A lone lysine stood out at the binding site of the target, a bacterial ABM domain-containing protein, as the only basic residue on an otherwise largely nonpolar and acidic surface.

The target had the sequence: MNQPAREQITLVEVLELTAPFEVFTAIIEAAARRLETEGVSTLLGVRFYGRPGDTEVGAVITFANASQVMDHIRMISGWPEFKALLGAAKPIDVRVYGKLGEDAHAWLRTMNVVSKVFENPVAGFVR

The starting design, a 64-residue minibinder, had the sequence: SREEEEAYMEELRRALEQFLRKIRDLVRSGILTPEDGVEAIEFFLRAFRGLWERFRREQRRRAQ

The predicted pose of the binder on its target:
């Protein structure tokens, strides 16, 4: 198993929408565009999945390592896109893949949404 | 059509009201500062305007 595959952290989330789907998608499109155009290096990627009319949507967020998780949270906490997202959706289920640092665990515990944690990588690769 | 415009505007108005209540709750609970709340609302209003302008453009295309 190569080093990137051993160190990556993935969060798989279900978000409950508190705004219409089109409003939510406008917010996350702006957030994703900012992440990409500003060359943000605190994550490897983020993907959102859903259909018009859904009240729940999926999100997949990948980080290169545990330290990026809190770096990312701290960075985006001042973004208007993130603040608007807090008004449009809330996480209701989070599955964690990889070993988080204690500060990231503490942050996630405040939301009480973590359903599963899989800390030990056993096999795989990342190109 | 005028009916479609009125229905969409009402949908957006309800979404704005719900968003404002959520932000107020987040400010009251201390998750956001009042200044954070203002920034989030300003961002939402820009997104709202963009959605409305996109809807209006689409209505013009159908009318052609």
């Amino acid at each position: 198993m190569n080093q990137p595959a051993r160190e990556q952290i993935t969060l798989v989330e279900v978000l409950e929408l508190t705004a219409p789907f089109e409003v939510f998608t406008a917010i996350i499109e702006a957030a994703a565009r900012r992440l990409e155009t500003e060359g943000v290096s605190t994550l490897l990627g983020v993907r959102f999945y859903g259909r018009p009319g859904d009240t729940e949507v999926g999100a997949v967020i990948t980080f290169a390592n545990a330290s990026q998780v809190m770096d990312h949270i701290r960075m985006i906490s001042g973004w208007p896109e993130f603040k608007a997202l807090l008004g449009a959706a809330k996480p209701i289920d989070v599955r964690v893949y990889g070993k988080l640092g204690e500060d990231a665990h503490a942050w996630l515990r405040t939301m009480n949404v973590v359903s599963k944690v899989f800390e030990n990588p056993v096999a795989g690769f990342v190109r | 059509s005028r009916e479609e415009e009125e229905a969409y505007m009402e949908e957006l108005r309800r979404a704005l009201e719900q968003f404002l209540r959520k932000i107020r709750d987040l400010v009251r609970s201390g998750i956001l500062t009042p200044e954070d709340g203002v920034e989030a609302i300003e961002f939402f209003l820009r997104a709202f305007r963009g959605l409305w302008e996109r809807f209006r453009r689409e209505q013009r295309r159908r009318a052609q």

That lysine, K83, lay in a helical stretch running from G78 to A88. Another helical stretch, from E22 to A30, and the loop residues T18 and P20 completed the site. Each binder variant was compared with the best design up to that point, termed the reference. All complexes were computed models, and the outcomes drawn from them were predictions rather than measurements.

## Variant 1: A40Y

The mutation A40Y, in the binder's second helix, was expected to give a weaker binder than the starting design. Neither design could be placed reliably on the target, so no contact explained the cost of the larger side chain. The starting design remained the reference.

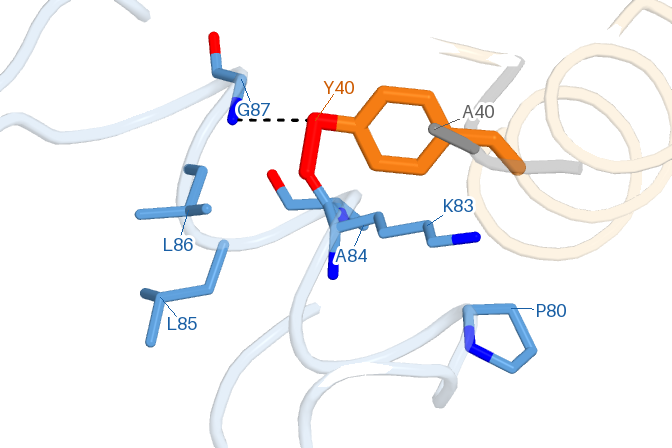
A40Y near target P80 and K83 to G87, with the old side chain in gray, the new one in orange and target residues in blue. Dashes in these pictures mark polar contacts in a single prediction; the discussion ignores those that don't recur across predictions.

## Variant 2: Q18L

Q18L, in the first helix, left predicted binding about the same. Exchanging a polar amide for a hydrophobic side chain did not resolve how the binder sat on the target, and the glutamine was retained.

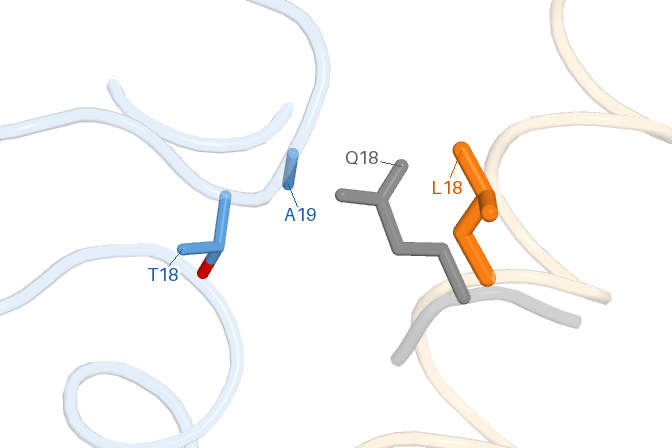
Q18L beside target T18 and A19.

## Variant 3: A47V

With A47V in the second helix, the design was expected to be a far stronger binder. The modelled complex now had a well-defined arrangement, in which the valine lightly brushed target V23, A26 and I27. Its added methyl groups may have improved the fit to this nonpolar patch, although such light contact hardly explained the whole gain. This variant became the reference.

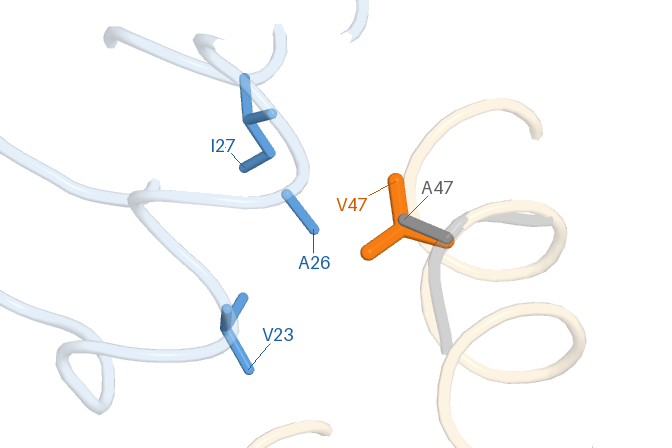
A47V with target V23, A26 and I27.

## Variant 4: A15L

A much weaker binder was predicted when A15L was introduced into the first helix. The alanine had rested against target P20, whereas the leucine variant had no dependable placement. The space beside the proline ring probably suited a methyl group better than a bulky chain, and alanine was kept.

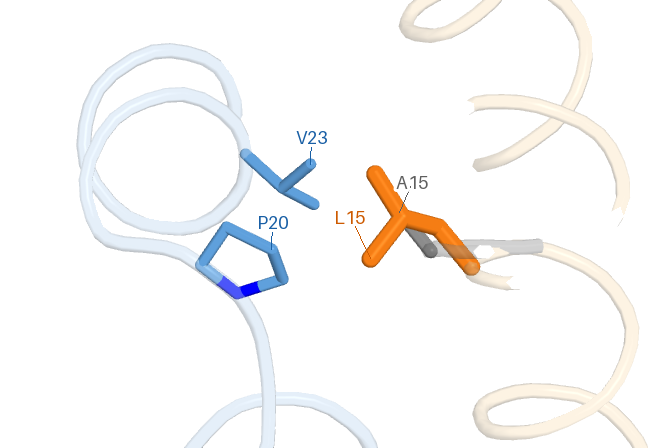
A15L near target P20 and V23.

## Variant 5: F19E

The first-helix variant F19E was expected to bind far more weakly and was set aside. The phenylalanine had packed against target A84 and G87, while glutamate only grazed T18, A19, G87 and A88. Binder K22 gained hydrogen bonds to target T18 and G87, but binder Q18 lost its bond to the T18 backbone and binder F44 left target V23. The new polar contacts apparently could not replace an aromatic ring lying over small residues.

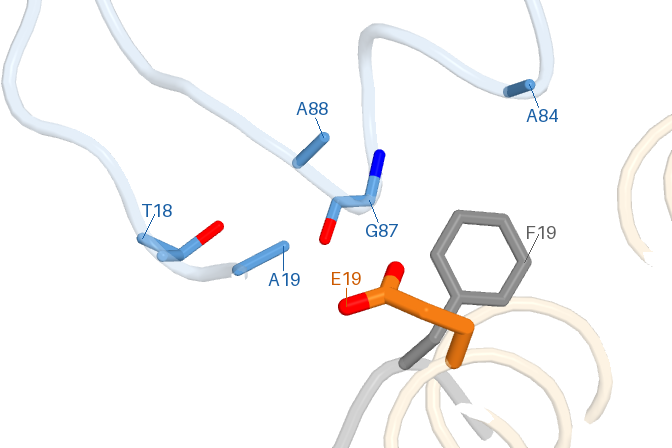
F19E among target T18, A19, A84, G87 and A88.

## Variant 6: L26E

L26E, late in the first helix, gave what was expected to be a far weaker binder. Leucine had lain against target L86, and with glutamate the binding arrangement became uncertain. A negative charge was presumably ill suited to this hydrophobic contact, and the reference stood.

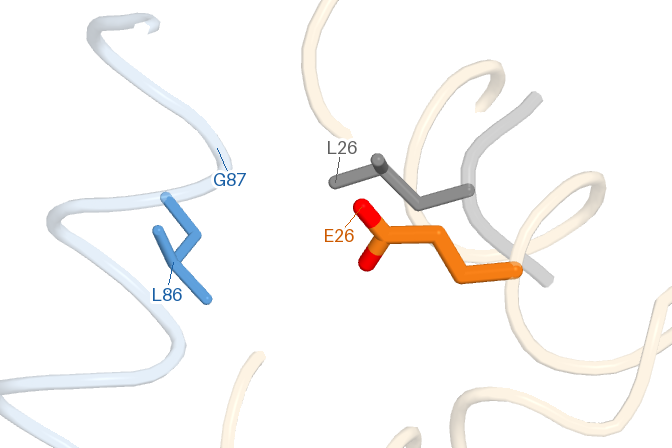
L26E beside target L86 and G87.

## Variant 7: D36E

Predicted binding fell sharply with D36E in the second helix. Both aspartate and glutamate packed against target K83 and formed a salt bridge with it, so the contacts did not account for the difference. The shorter acid stayed.

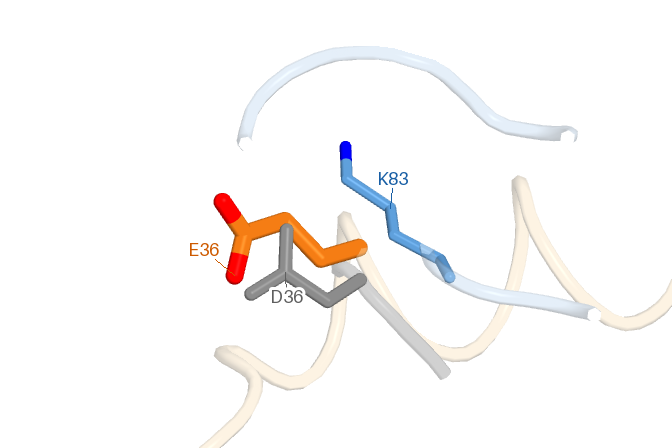
D36E with target K83.

## Variant 8: L51F

The variant carrying L51F in the second helix was expected to be a much weaker binder and was not kept. Leucine had contacted target E22 and V23. Phenylalanine reached A26 as well, but the hydrogen bond from binder Y8 to target E22 disappeared. The larger, rigid ring may have disturbed the neighbouring interface even as it extended its own contacts.

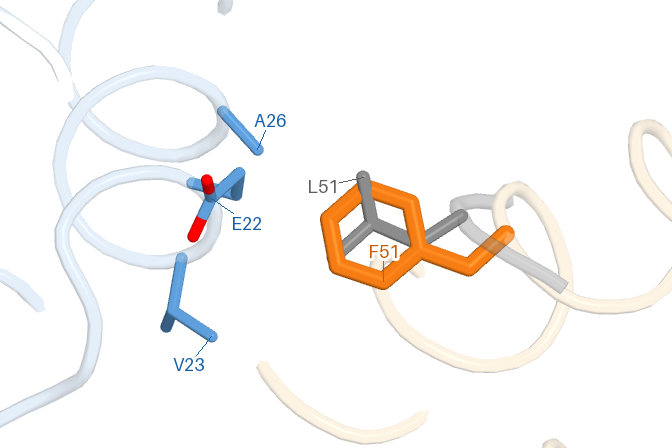
L51F against target E22, V23 and A26.

## Variant 9: L51N

At the same position, L51N was predicted to weaken binding greatly. Leucine's packing against target E22 and V23 gave way to a complex with no well-defined geometry. Because asparagine is close to leucine in size, its polarity, or its lower preference for helices, was the likelier cause. Leucine was retained.

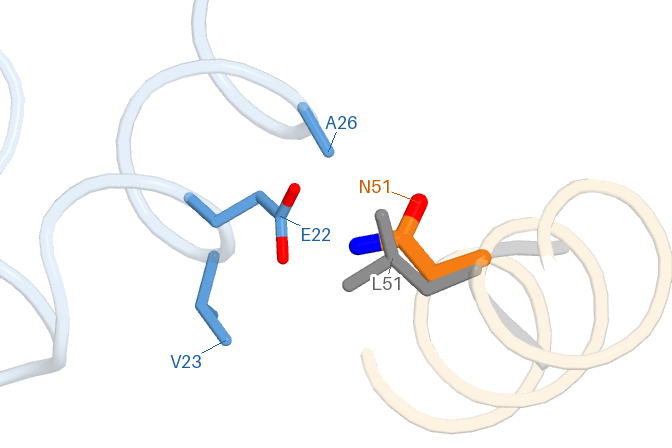
L51N near target E22, V23 and A26.

## Variant 10: F48L

F48L, in the second helix, was expected to yield a stronger binder. The phenylalanine had made no consistent contact with the target, whereas leucine settled against V23. The smaller aliphatic chain seemed to fit this hydrophobic surface in a way the ring could not. The variant, carrying both A47V and F48L, became the reference.

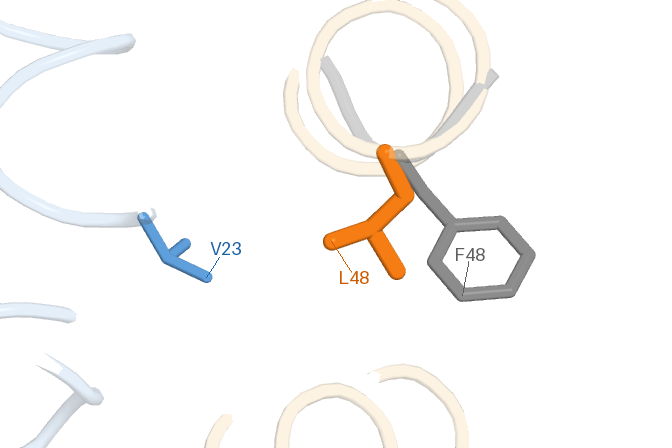
F48L beside target V23.

## Variant 11: L51V

Against the new reference, L51V was expected to be neither a stronger nor a weaker binder and was not adopted. Valine kept leucine's contact with target V23 but not those with E22 and A26, and target E22 lost its hydrogen bond to binder Y8 and salt bridge to binder R54. Gains elsewhere may have compensated: binder E11 and Q18 packed against target P20 and T18, respectively, and binder K22 hydrogen-bonded to the target's L86 backbone.

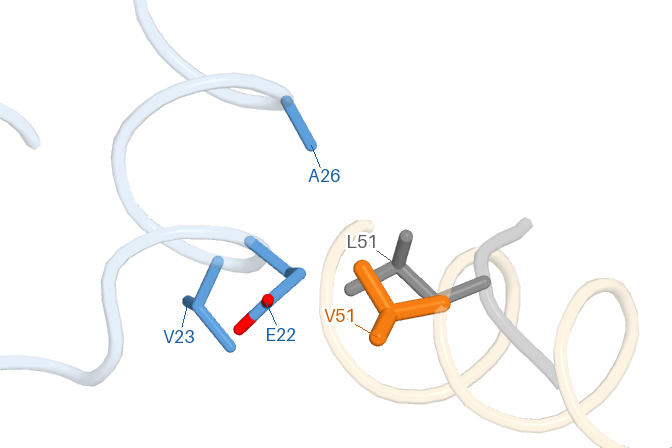
L51V with target E22, V23 and A26.

## Variant 12: F44S

A far weaker binder was expected from F44S in the second helix. The ring had covered target V23 and I27, while serine made only glancing contact with A84. Binder L48 also lost its hold on target V23, and binder E11 came close to the like-charged target E22. The phenylalanine, which was kept, probably both buried nonpolar surface and held its neighbours in register.

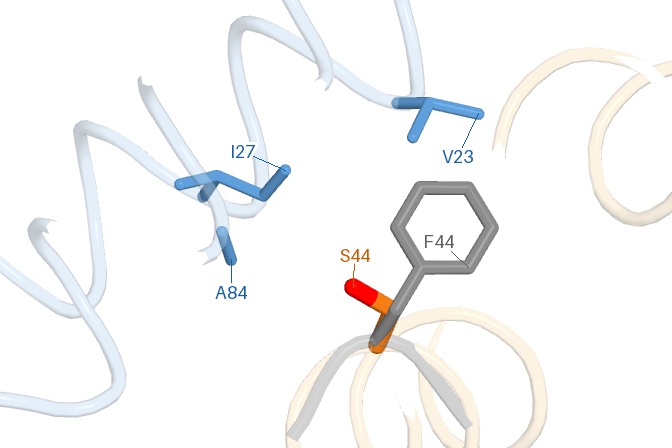
F44S among target V23, I27 and A84.

## Variant 13: D36N

The D36N variant was predicted to bind much more weakly and was discarded. Asparagine still lay against target K83 but could not form the salt bridge that aspartate had made. This suggested that charge mattered, although the earlier glutamate variant indicated that charge alone was insufficient.

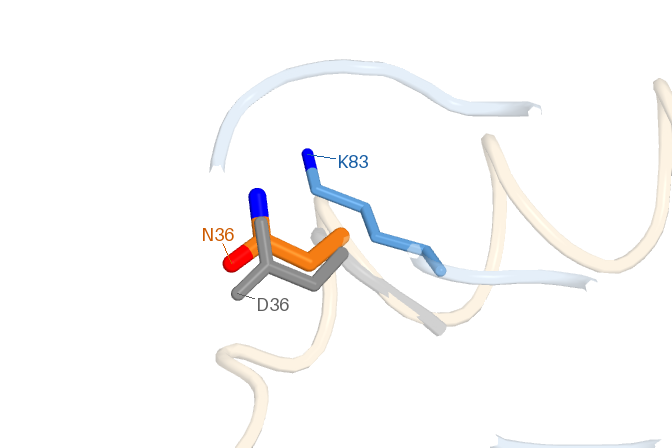
D36N next to target K83.

## Variant 14: A40Y

A40Y, this time made alongside A47V and F48L, was expected to produce a far weaker binder. In the reference, alanine sat against target K83, but the tyrosine variant could not be positioned with confidence. Lack of room for a large ring against the target helix would fit the results in both backgrounds. Alanine remained.

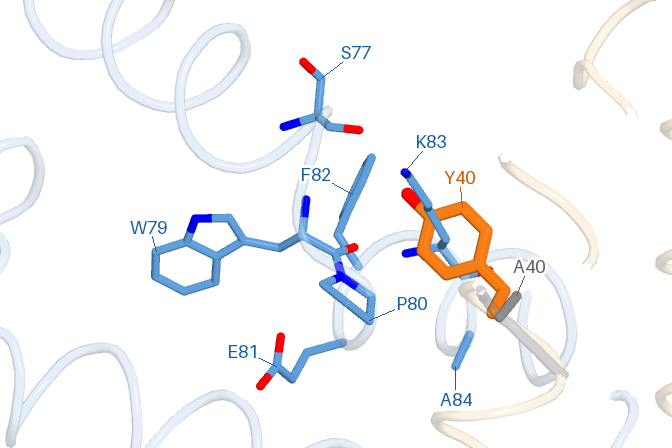
A40Y laid onto the earlier design's pose, with target S77 and W79 to A84.

## Variant 15: F43R

With F43R in the second helix, predicted binding was much weaker. Phenylalanine had spanned both helical stretches of the site, touching target I27, A30, P80, E81 and A84. Arginine retained E81 and A84 and formed a salt bridge with E81, while binder Q18 gained packing against target T18. These additions seemed a poor exchange for broad nonpolar coverage, and the mutation was dropped.

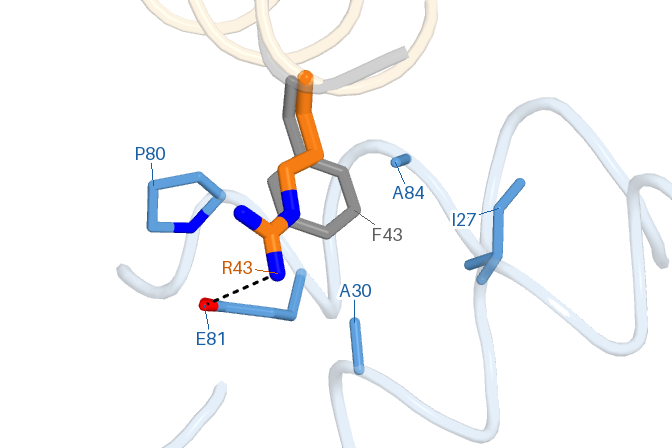
F43R among target I27, A30, P80, E81 and A84.

## Variant 16: F43K

The F43K variant was expected to be a far weaker binder, leaving the reference unchanged. With the ring gone from between the target's helices, no reliable arrangement emerged. Taken with the arginine result, this implied that the position needed hydrophobic bulk more than a positive partner for target E81.

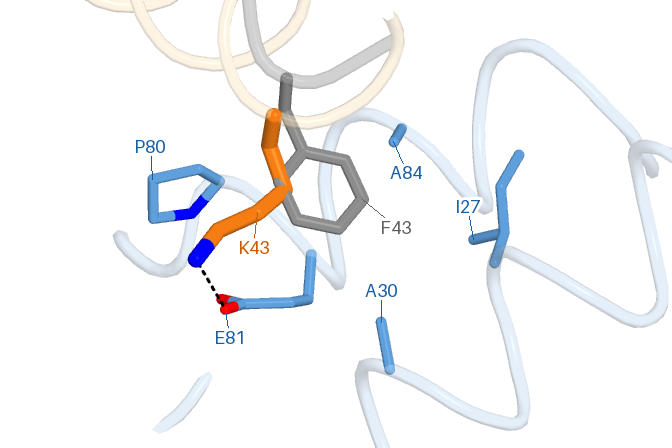
F43K with target I27, A30, P80, E81 and A84.

## Variant 17: L26H

L26H made no appreciable difference to predicted binding and was not carried forward. Histidine preserved leucine's packing against target L86 and added a hydrogen bond to its backbone, and binder L32 also came to rest on that residue. The contrast with glutamate suggested that polarity was tolerable here if the side chain could still pack and carried no negative charge.

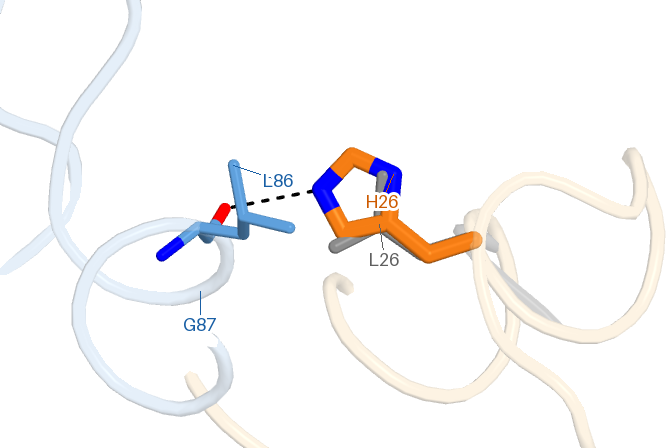
L26H beside target L86 and G87.

## Variant 18: A15M

Introducing A15M was expected to make a much weaker binder. Methionine kept alanine's contact with target P20 and extended to V23, but binder L48 and L51 both lost V23, and binder F44 lost target I27. As may have happened with leucine, the added bulk appeared to push the second helix off its hydrophobic patch. The mutation was rejected.

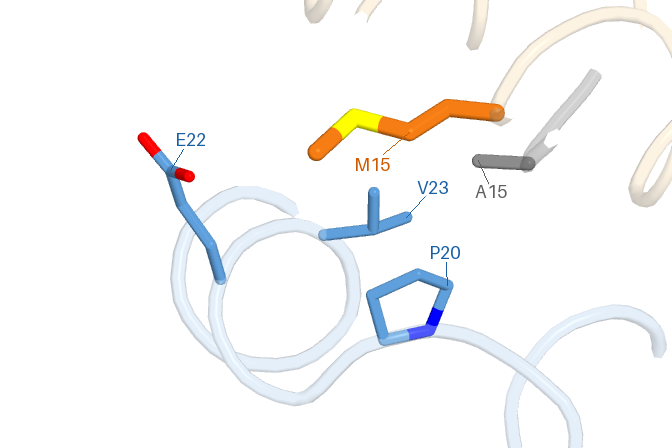
A15M near target P20, E22 and V23.

## Variant 19: I23V

The first-helix variant I23V was expected to bind about as well as the reference, which it did not replace. Isoleucine had only skimmed target K83 and G87, and valine made no persistent contact. The position probably contributed little to the interface.

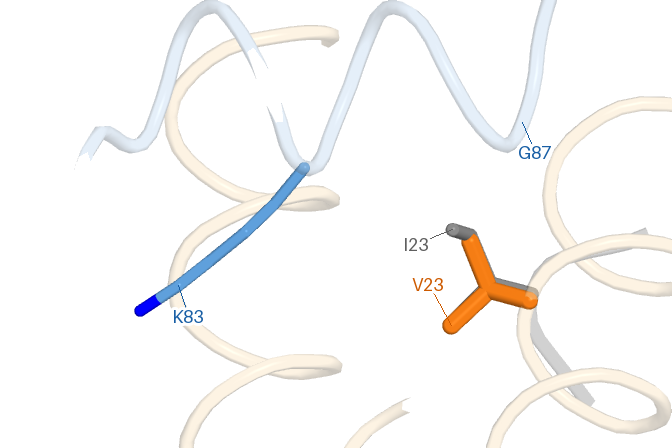
I23V with target K83 and G87.

## The resulting design

The best design overall was variant 10, which combined A47V and F48L. It had a confidently modelled interface and was expected to be a far stronger binder than the starting design.

Its sequence was: SREEEEAYMEELRRALEQFLRKIRDLVRSGILTPEDGVEAIEFFLRVLRGLWERFRREQRRRAQ

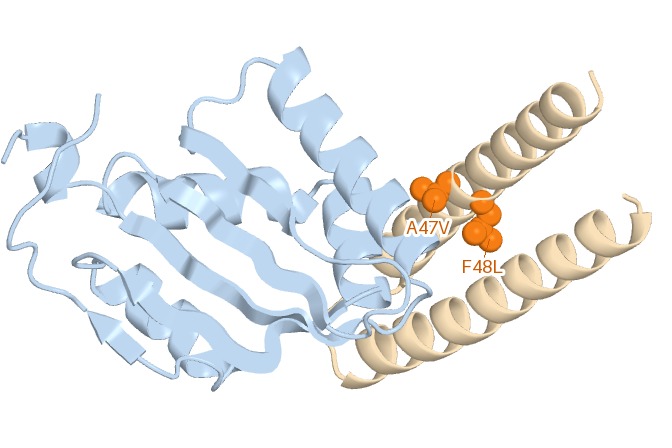
The whole final complex, with the target in pale blue, the binder in pale orange and the side chains that differ from the start as orange spheres.

The predictions favored a hydrophobic face on the binder's second helix, matched in shape to the surface around target V23 and I27. Phenylalanine suited binder positions 43 and 44, while aliphatic side chains suited those beyond: valine at 47, leucine at 48, and leucine or valine at 51. On the first helix, F19 covered target A84 and G87, and either leucine or histidine at 26 served against target L86. Alanine was preferred at 15 and 40, where the binder approached target P20 and K83.

Polar contacts flanked this core. Target K83 paired with binder D36, for which neither glutamate nor asparagine could substitute, and with binder E39. Target E22 engaged binder Y8 and R54, although these, like E39, were never mutated. The predictions argued against bulk at binder positions 15 and 40, an aromatic ring at 48 or 51, a polar amide at 51 and negative charge at 26. They also disfavored trading the rings at 19, 43 and 44 for polar or charged side chains, even when a new hydrogen bond or salt bridge came with the exchange.